A binder for this site on the DUF3108 domain-containing protein from Planococcus has to cover hydrophobic side chains on a set of strands while accommodating the charges among and around them. Arginines, lysines, acidic residues and exposed backbone groups all stand to lose water when a binder arrives, and need suitable partners in return.

Target sequence: MKRRWPVLALTTLGAYGAYRKYKDMTRLVKPTWPEVRHAGEVEQARTDNLPKPISKWLEVSGAVGREQVMGVYVKQEGWMKTKPDQEEWSESTAEQYSFVDPPSFYWKARMKVDGLFVTGSDSFRDGRAGMRIRFAGLVPINRAIPDGKLDESALQRFLMEMAWLPGLVFSPYVRFLNSNERSVEAEMTYNGSTANVTFEFDETGRMKRARAMRYKEVGEDAKRLPCIAEVHEWQTVDGIEIPRRIDITWIIDGQAFTWYKFTVEAAKFNPRVPDAW

Starting minibinder, 93 residues: GYDEILEEFKEKFEEAKKIKDPKEKMKALLDLLEEIQEFMYNKNPELTKEQKKIAVSIAEKILKALEETGKTSEMMLSIVKYVIKMLREMANS

Here is the predicted structure of the unmutated complex.
């Protein structure tokens, strides 16, 4: 029944030869994990010069008085769509590591489509975005894609995720521009890209929403679209409140398209990085 | 060389098109797309623009073949289209 593909023949006698050819074709790039050092406690005095909604958020979330979060691991479970008119959601699982210094994240996800496991990975390292999709269910190893729009979009995402990486507020790459009672605009400039995110806070001081103008597509004609991350439920991890239930929405031609809704099922601050990713 | 690998991709595409079972054909086509993606991601600095365009051309033929089966879901086609859009960007940068 199965076709005789040369790759199938290689799985028996030529396994070593296939490995060598693969190695020559696809020099593997492993994540360079940051060297994470203790950043110390977030003392109240360090928040005095931050915009009031930010300092209040750090207080009510419990970040003040605790070790600065310089990295986070999250495990996500949720549902995805690829187009607004798609009726069925696809179940997915994902994991992410994010780090304040250097600014970086490594995300991988898995979903089942047409009876196959499709895995994806996104990364941001040294200001460069990486993305790969696999149809064989293997864990992807990312390489940077040379695209400035992807780099910017990844930096926007990194900044938008501040709610589970609160130590990012002290980054020298981040500055706060405008604020009012419930809203703060932040700007992050890193390695040739600039991201702008508006954070919105509820009446209790919780970070309810992050908004950014992001590239969803790539290519010369791609345009920035509104992207909204909205928090529906919160949880406490090691004394710090972070999002638990999140929707990610694009606004396309004035129409909302929620493409990803997920729950953070596990989180760990300042994690030990894995030996294998 | 890299031209030989591109000829290998062309041959694999023609063999995958001959598969009669739509599910097995889809799997073979997606496996090939993954090989093309690995090639483009890992060898990009060493590839000429023409070599990148040939790789993208084969990927575009894979999408057409997946559409023609009538058995590939809209979700899978969207994912494949996104992969090809990324490959085009790599070829043009």
């Amino acid at each position: 029944m199965k076709r005789r593909w040369p790759v199938l023949a290689l799985t028996t006698l030529g396994a070593y030869g296939a490995y060598r050819k693969y190695k020559d074709m696809t020099r593997l790039v492993k994540p360079t994990w940051p060297e994470v050092r203790h950043a110390g406690e977030v003392e109240q005095a360090r928040t005095d010069n931050l915009p009031k909604p930010i300092s209040k958020w750090l207080e009510v979330s419990g970040a003040v008085g605790r070790e600065q979060v310089m990295g986070v691991y999250v495990k996500q479970e949720g549902w995805m769509k690829t187009k607004p008119d798609q009726e069925e959601w696809s179940e997915s699982t994902a994991e992410q590591y994010s780090f304040v210094d250097p600014p970086s994240f490594y995300w991988k996800a898995r979903m089942k489509v047409d009876g196959l496991f499709v895995t994806g990975s996104d990364s941001f390292r040294d200001g460069r975005a990486g993305m790969r999709i696999r149809f064989a269910g293997l864990v992807p190893i990312n390489r940077a894609i040379p695209d400035g729009k992807l780099d910017e979009s990844a930096l926007q995402r990194f900044l938008m995720e501040m709610a589970w990486l609160p130590g990012l507020v002290f980054s020298p790459y981040v500055r706060f521009l405008n604020s009012n009672e419930r809203s703060v605009e932040a700007e992050m400039t890193y390695n040739g890209s600039t991201a702008n995110v508006t954070f919105e806070f509820d009446e209790t001081g919780r970070m309810k929403r992050a908004r950014a103008m992001r590239y969803k597509e790539v290519g010369e004609d791609a345009k920035r679209l509104p992207c909204i991350a909205e928090v529906h439920e919160w949880q406490t991890v090691d004394g710090i409140e972070i999002p638990r239930r999140i929707d990610i929405t694009w606004i396309i031609d004035g129409q909302a398209f929620t493409w990803y809704k997920f729950t953070v099922e596990a989180a760990k601050f300042n994690p030990r990085v894995p030996d294998a990713w | 060389g890299y031209d030989e690998i591109l000829e290998e991709f062309k041959e694999k595409f023609e063999e995958a098109k001959k598969i009669k079972d739509p599910k097995e054909k889809m799997k073979a086509l997606l496996d090939l797309l993954e090989e093309i993606q690995e090639f483009m991601y890992n060898k990009n600095p060493e590839l000429t623009k023409e070599q990148k365009k040939i790789a993208v051309s084969i990927a575009e033929k894979i999408l057409k073949a997946l559409e023609e089966t009538g058995k590939t879901s809209e979700m899978m086609l969207s994912i494949v289209k996104y992969v090809i859009k990324m490959l085009r960007e790599m070829a043009n940068s």

The structures and the effect of every mutation were inferred by computation, not measured. The binder met the target mainly through helices 2 and 4. Each variant was made from, and compared with, the best design so far, called the template.

## Variant 1: position 73

With p.Ser73Asp, in the loop before helix 4, the binder was predicted to bind much more weakly. Ser73 had hydrogen-bonded to target Asp114 through both its backbone and its side chain. The variant could not be placed reliably, but repulsion between neighbouring carboxylates seemed a likely cause. Serine stayed.

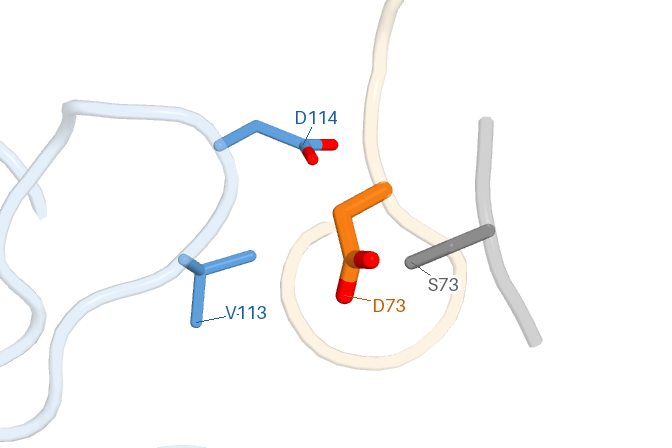
The p.Ser73Asp site, with the old side chain gray, the new one orange, and target Val113 and Asp114 blue. These views use one predicted model apiece and draw its polar contacts as dashes; a bond that most other predictions lack is treated as absent in the text.

## Variant 2: positions 18 and 30

Combining p.Lys18Asp in helix 1 with p.Leu30Gln in helix 2 gave a design predicted to bind far more weakly, and both were dropped. Lys18 had made no consistent target contact, whereas Leu30 had rested against target Phe135. A polar amide may have suited that ring poorly, but no dependable pose emerged, and the two effects could not be separated.

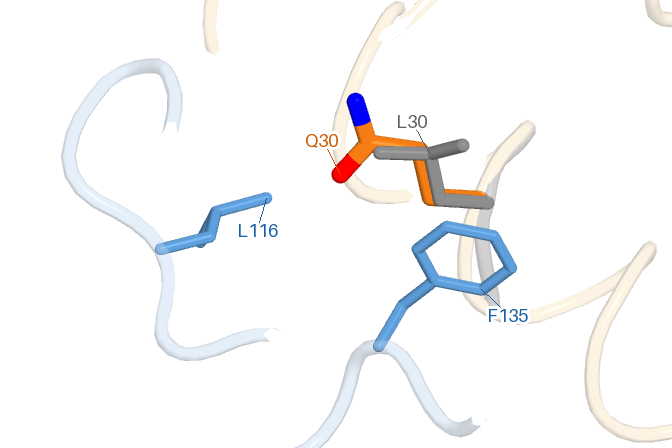
The p.Leu30Gln site near target Leu116 and Phe135, with the variant superimposed on the template's pose.

## Variant 3: position 34

The helix 2 variant p.Glu34Asp was predicted to bind much more tightly and became the template. Like glutamate, aspartate lay against target Arg134 and hydrogen-bonded to the backbone of Phe135 and Ala136. It also packed against Phe135, although the salt bridge to Arg134 was absent. The pose shifted, suggesting that reaching the same backbone with one methylene fewer seated the binder better.

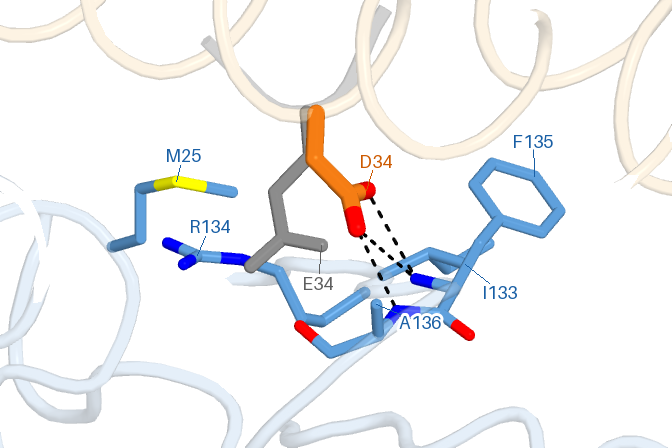
The p.Glu34Asp site beside target Ile133, Arg134, Phe135 and Ala136.

## Variant 4: positions 86 and 89

Carrying p.Met86Ile and p.Glu89Val in helix 4, the binder was predicted to bind more tightly. Ile86 kept methionine's target partners, Met131, Ile145 and Val218, while Val89 settled against Val218, which glutamate had only grazed. Binder Ser93 gained contact with target Pro146, and binder Tyr82 lost target Ile133. Better hydrophobic coverage may have helped, though neither mutation was tested alone. Both were carried forward.

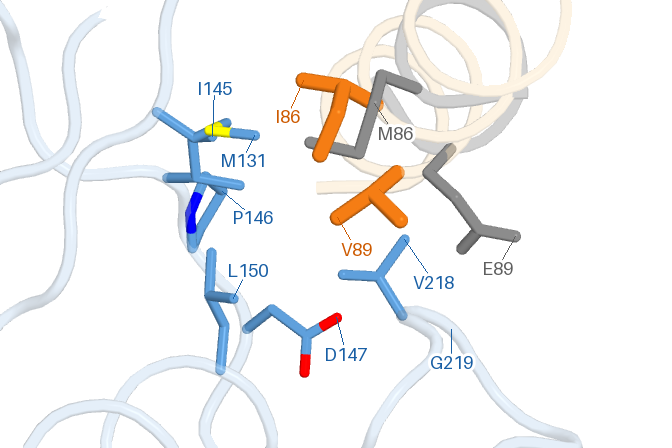
The p.Met86Ile and p.Glu89Val sites among target Met131, Ile145, Pro146, Asp147 and Val218.

## Variant 5: positions 30 and 33

The helix 2 pair p.Leu30Glu and p.Leu33Ile yielded a design predicted to bind more weakly, and neither was kept. Both positions still met target Phe135, but binder Met26, Lys27 and Tyr41 lost their packing against target Asp114, Leu116 and Arg143, respectively. A new salt bridge from binder Glu8 to target Lys21 did not compensate. Polarity at position 30 was again a suspect, and again a second mutation confounded it.

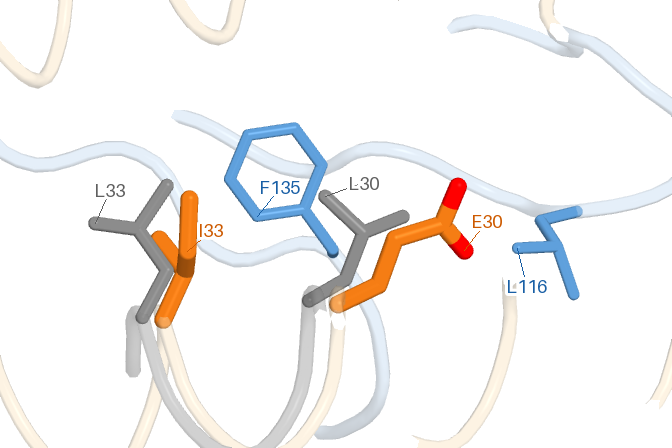
The p.Leu30Glu and p.Leu33Ile sites with target Leu116 and Phe135.

## Variant 6: position 38

After p.Glu38Asp in helix 2, the design was predicted to bind more tightly and took over as template. Either acid formed salt bridges with target Arg132 and Arg134, so the contacts alone did not explain the gain. Perhaps the shorter side chain gave up less freedom on pairing.

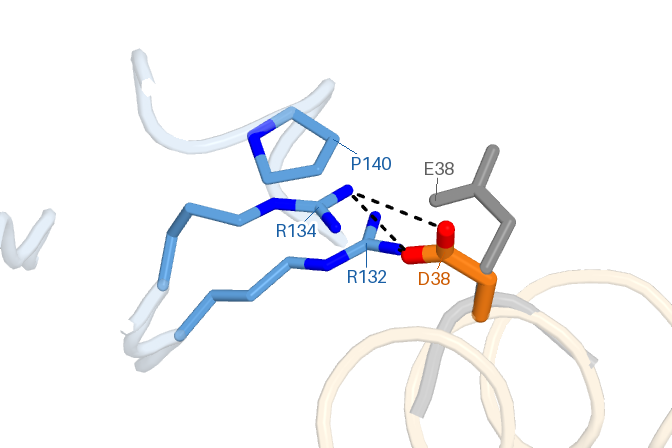
The p.Glu38Asp site with target Arg132, Arg134 and Pro140.

## Variant 7: position 34

With p.Asp34Tyr in helix 2, the binder was predicted to bind far more weakly. In this template, Asp34 had a salt bridge to target Arg134 as well as its hydrogen bonds to the Phe135 and Ala136 backbone. Tyrosine lost these, instead hydrogen-bonding to Arg132 and lying against Arg132, Arg134 and Pro140. Binder Asp38 also lost its bridge to Arg134. The ring apparently disrupted a network suited to a compact acid, and Asp34 stayed.

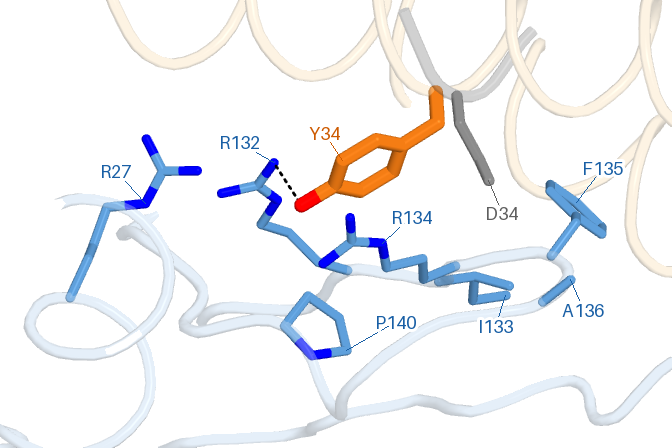
The p.Asp34Tyr site with target Arg132, Arg134, Phe135, Ala136 and Pro140.

## Variant 8: position 76

The helix 4 variant p.Met76Gly was predicted to bind more weakly and was set aside. Methionine had nestled among target Val113, Asp114, Val118 and Phe135, whereas glycine only brushed the first two. Binder Met26 also lost target Leu116. Removing the side chain probably left a gap, and glycine may have loosened the helix.

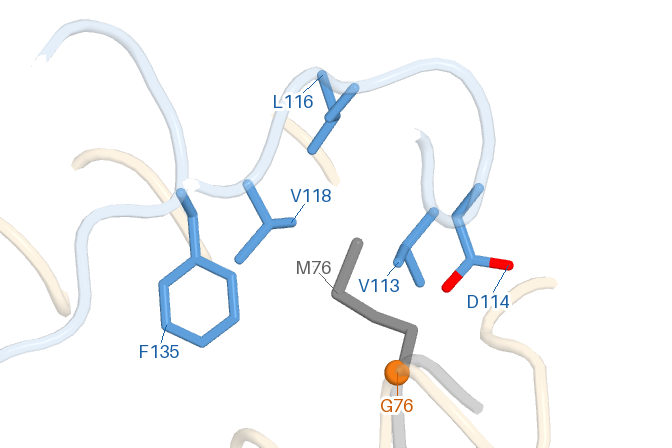
The p.Met76Gly site among target Val113, Asp114, Leu116, Val118 and Phe135.

## Variant 9: positions 42 and 76

Together, p.Asn42Trp in helix 2 and p.Met76Thr in helix 4 produced a binder predicted to bind more weakly. Asparagine had scarcely reached the target, while tryptophan lay against its Leu28, Ile141 and Arg143. Threonine, however, traded methionine's packing for a hydrogen bond to target Asp114, and binder Asp34 lost its bridge to target Arg134. This fitted a need for hydrophobic bulk at position 76, although tryptophan could have shared the blame. Neither was retained.

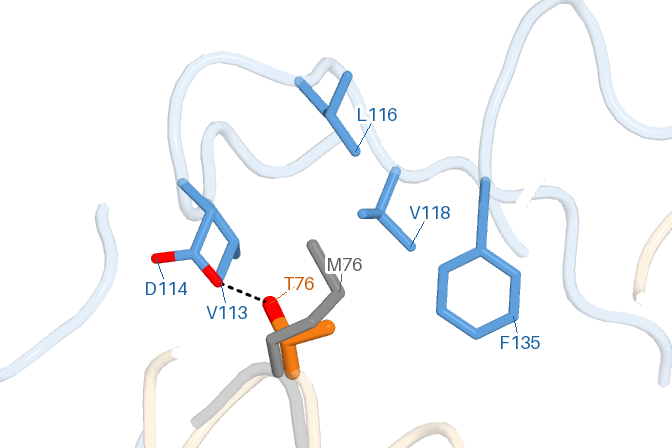
The p.Met76Thr site among target Val113, Asp114, Leu116, Val118 and Phe135.

## Variant 10: position 74

Introducing p.Glu74Asp early in helix 4 left predicted binding about the same. Aspartate formed a salt bridge with target Lys83, which glutamate had hardly touched. Binder Lys43 also paired with target Asp24, while binder Met26 lost target Leu116. Ion pairs often only repay the cost of shedding water, as may have happened here. The template stood.

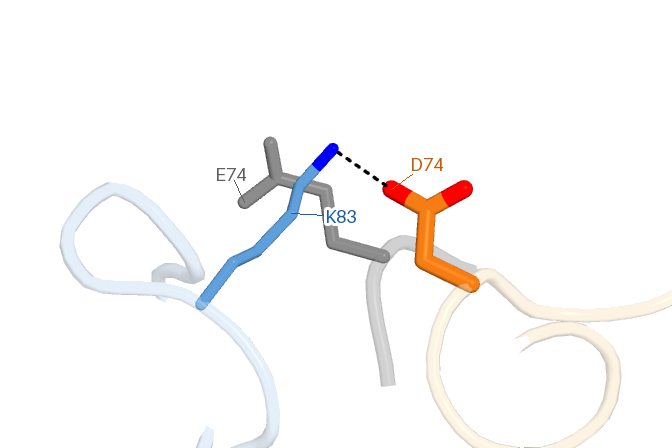
The p.Glu74Asp site beside target Lys83.

## Variant 11: position 39

The helix 2 variant p.Phe39Leu was predicted to bind about as tightly as the template and was not adopted. Neither side chain made lasting contact with the target, and leucine presumably served the fold comparably.

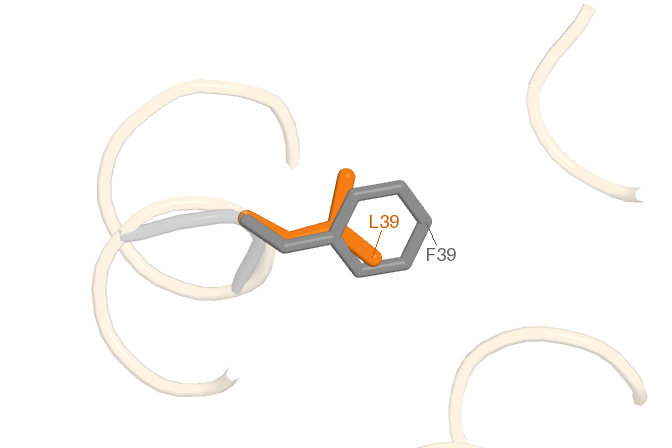
The p.Phe39Leu site, with the template superimposed on the variant's pose.

## Variant 12: position 42

With p.Asn42Pro in helix 2, predicted binding was essentially unchanged, and asparagine stayed. It had skimmed target Arg132 and Arg143, and proline skimmed only Arg143, while binder Tyr41 gained packing against target Met131. Proline usually disturbs helices, but this marginal position seemed to tolerate it.

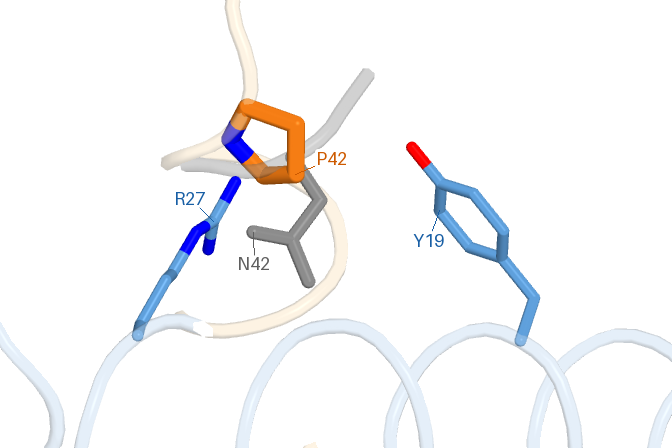
The p.Asn42Pro site with target Tyr19 and Arg27, the template superimposed on the variant's pose.

## Variant 13: positions 42 and 93

Pairing p.Asn42Pro with p.Ser93Asn, at the binder's C terminus, made no appreciable difference to predicted binding. Proline again only grazed target Arg143, and Asn93 leaned on target Pro146 as serine had. Neither seemed to add anything, and neither was kept.

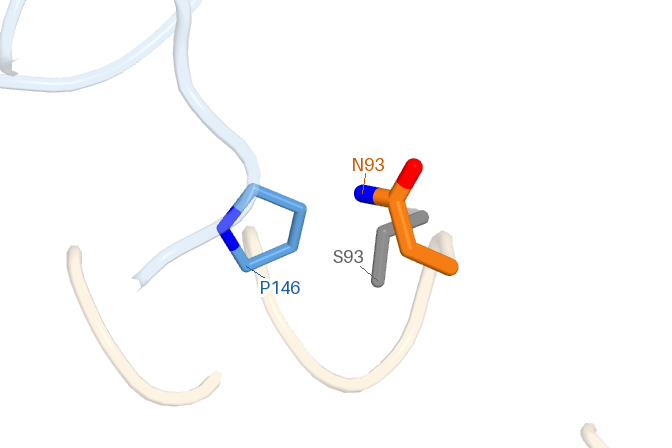
The p.Ser93Asn site beside target Pro146.

## Variant 14: position 78

A binder bearing p.Ser78Asp in helix 4 was predicted to bind much as the template did. Aspartate preserved serine's hydrogen bond and packing with target Thr82 and added packing and a salt bridge with Lys83, but binder Met75 lost contact with Thr82. The gain and loss may have cancelled, and serine remained.

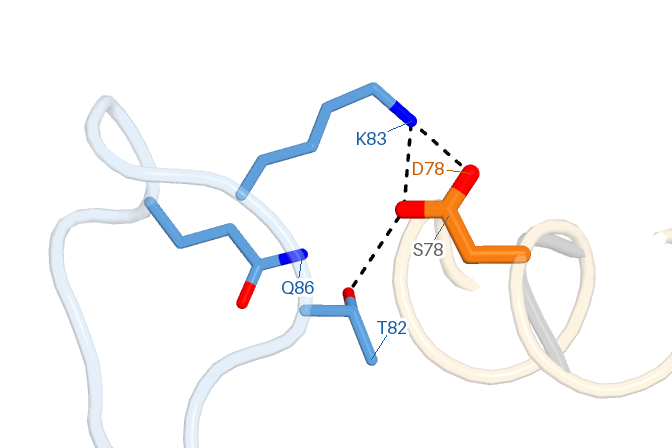
The p.Ser78Asp site with target Thr82, Lys83 and Gln86, the template superimposed on the variant's pose.

## What the predictions favored

The best design came from variant 6 and carried p.Glu34Asp, p.Glu38Asp, p.Met86Ile and p.Glu89Val. It was predicted to bind much more tightly than the starting binder, with a confidently modelled interface.

Final sequence: GYDEILEEFKEKFEEAKKIKDPKEKMKALLDLLDEIQDFMYNKNPELTKEQKKIAVSIAEKILKALEETGKTSEMMLSIVKYVIKILRVMANS

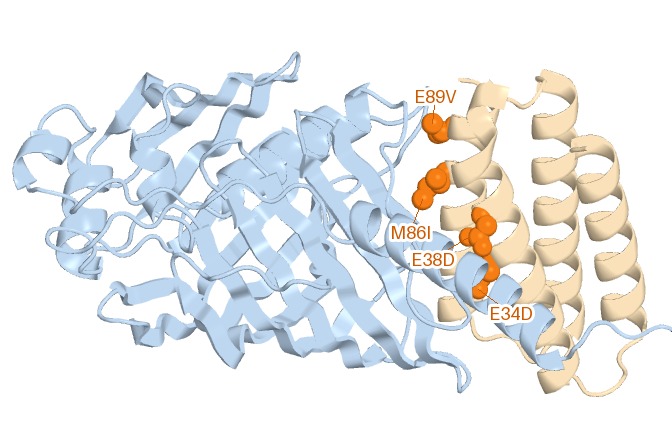
The final complex, with the target pale blue, the binder pale orange and the mutated side chains as orange spheres.

On binder helix 2, the predictions favored short acids: Asp34 against target Arg134 and the adjacent backbone, and Asp38 bridging Arg132 and Arg134. Binder Gln37 and Tyr41, never varied, added hydrogen bonds to the target backbone.

They also favored hydrophobic cover for target Phe135, supplied by binder Leu30, Leu33 and Met76 along with the untested Ile79, Val80 and Val83. Near target Val218, the branched Ile86 and Val89 were preferred as a pair, and beside target Asp114, the neutral hydrogen-bond donor Ser73.

Extra salt bridges to target Lys83 brought no clear predicted gain. The changes to avoid were an acid at binder position 73, a bulky ring at 34, loss of hydrophobic bulk at 76 and, less certainly, a polar side chain at 30.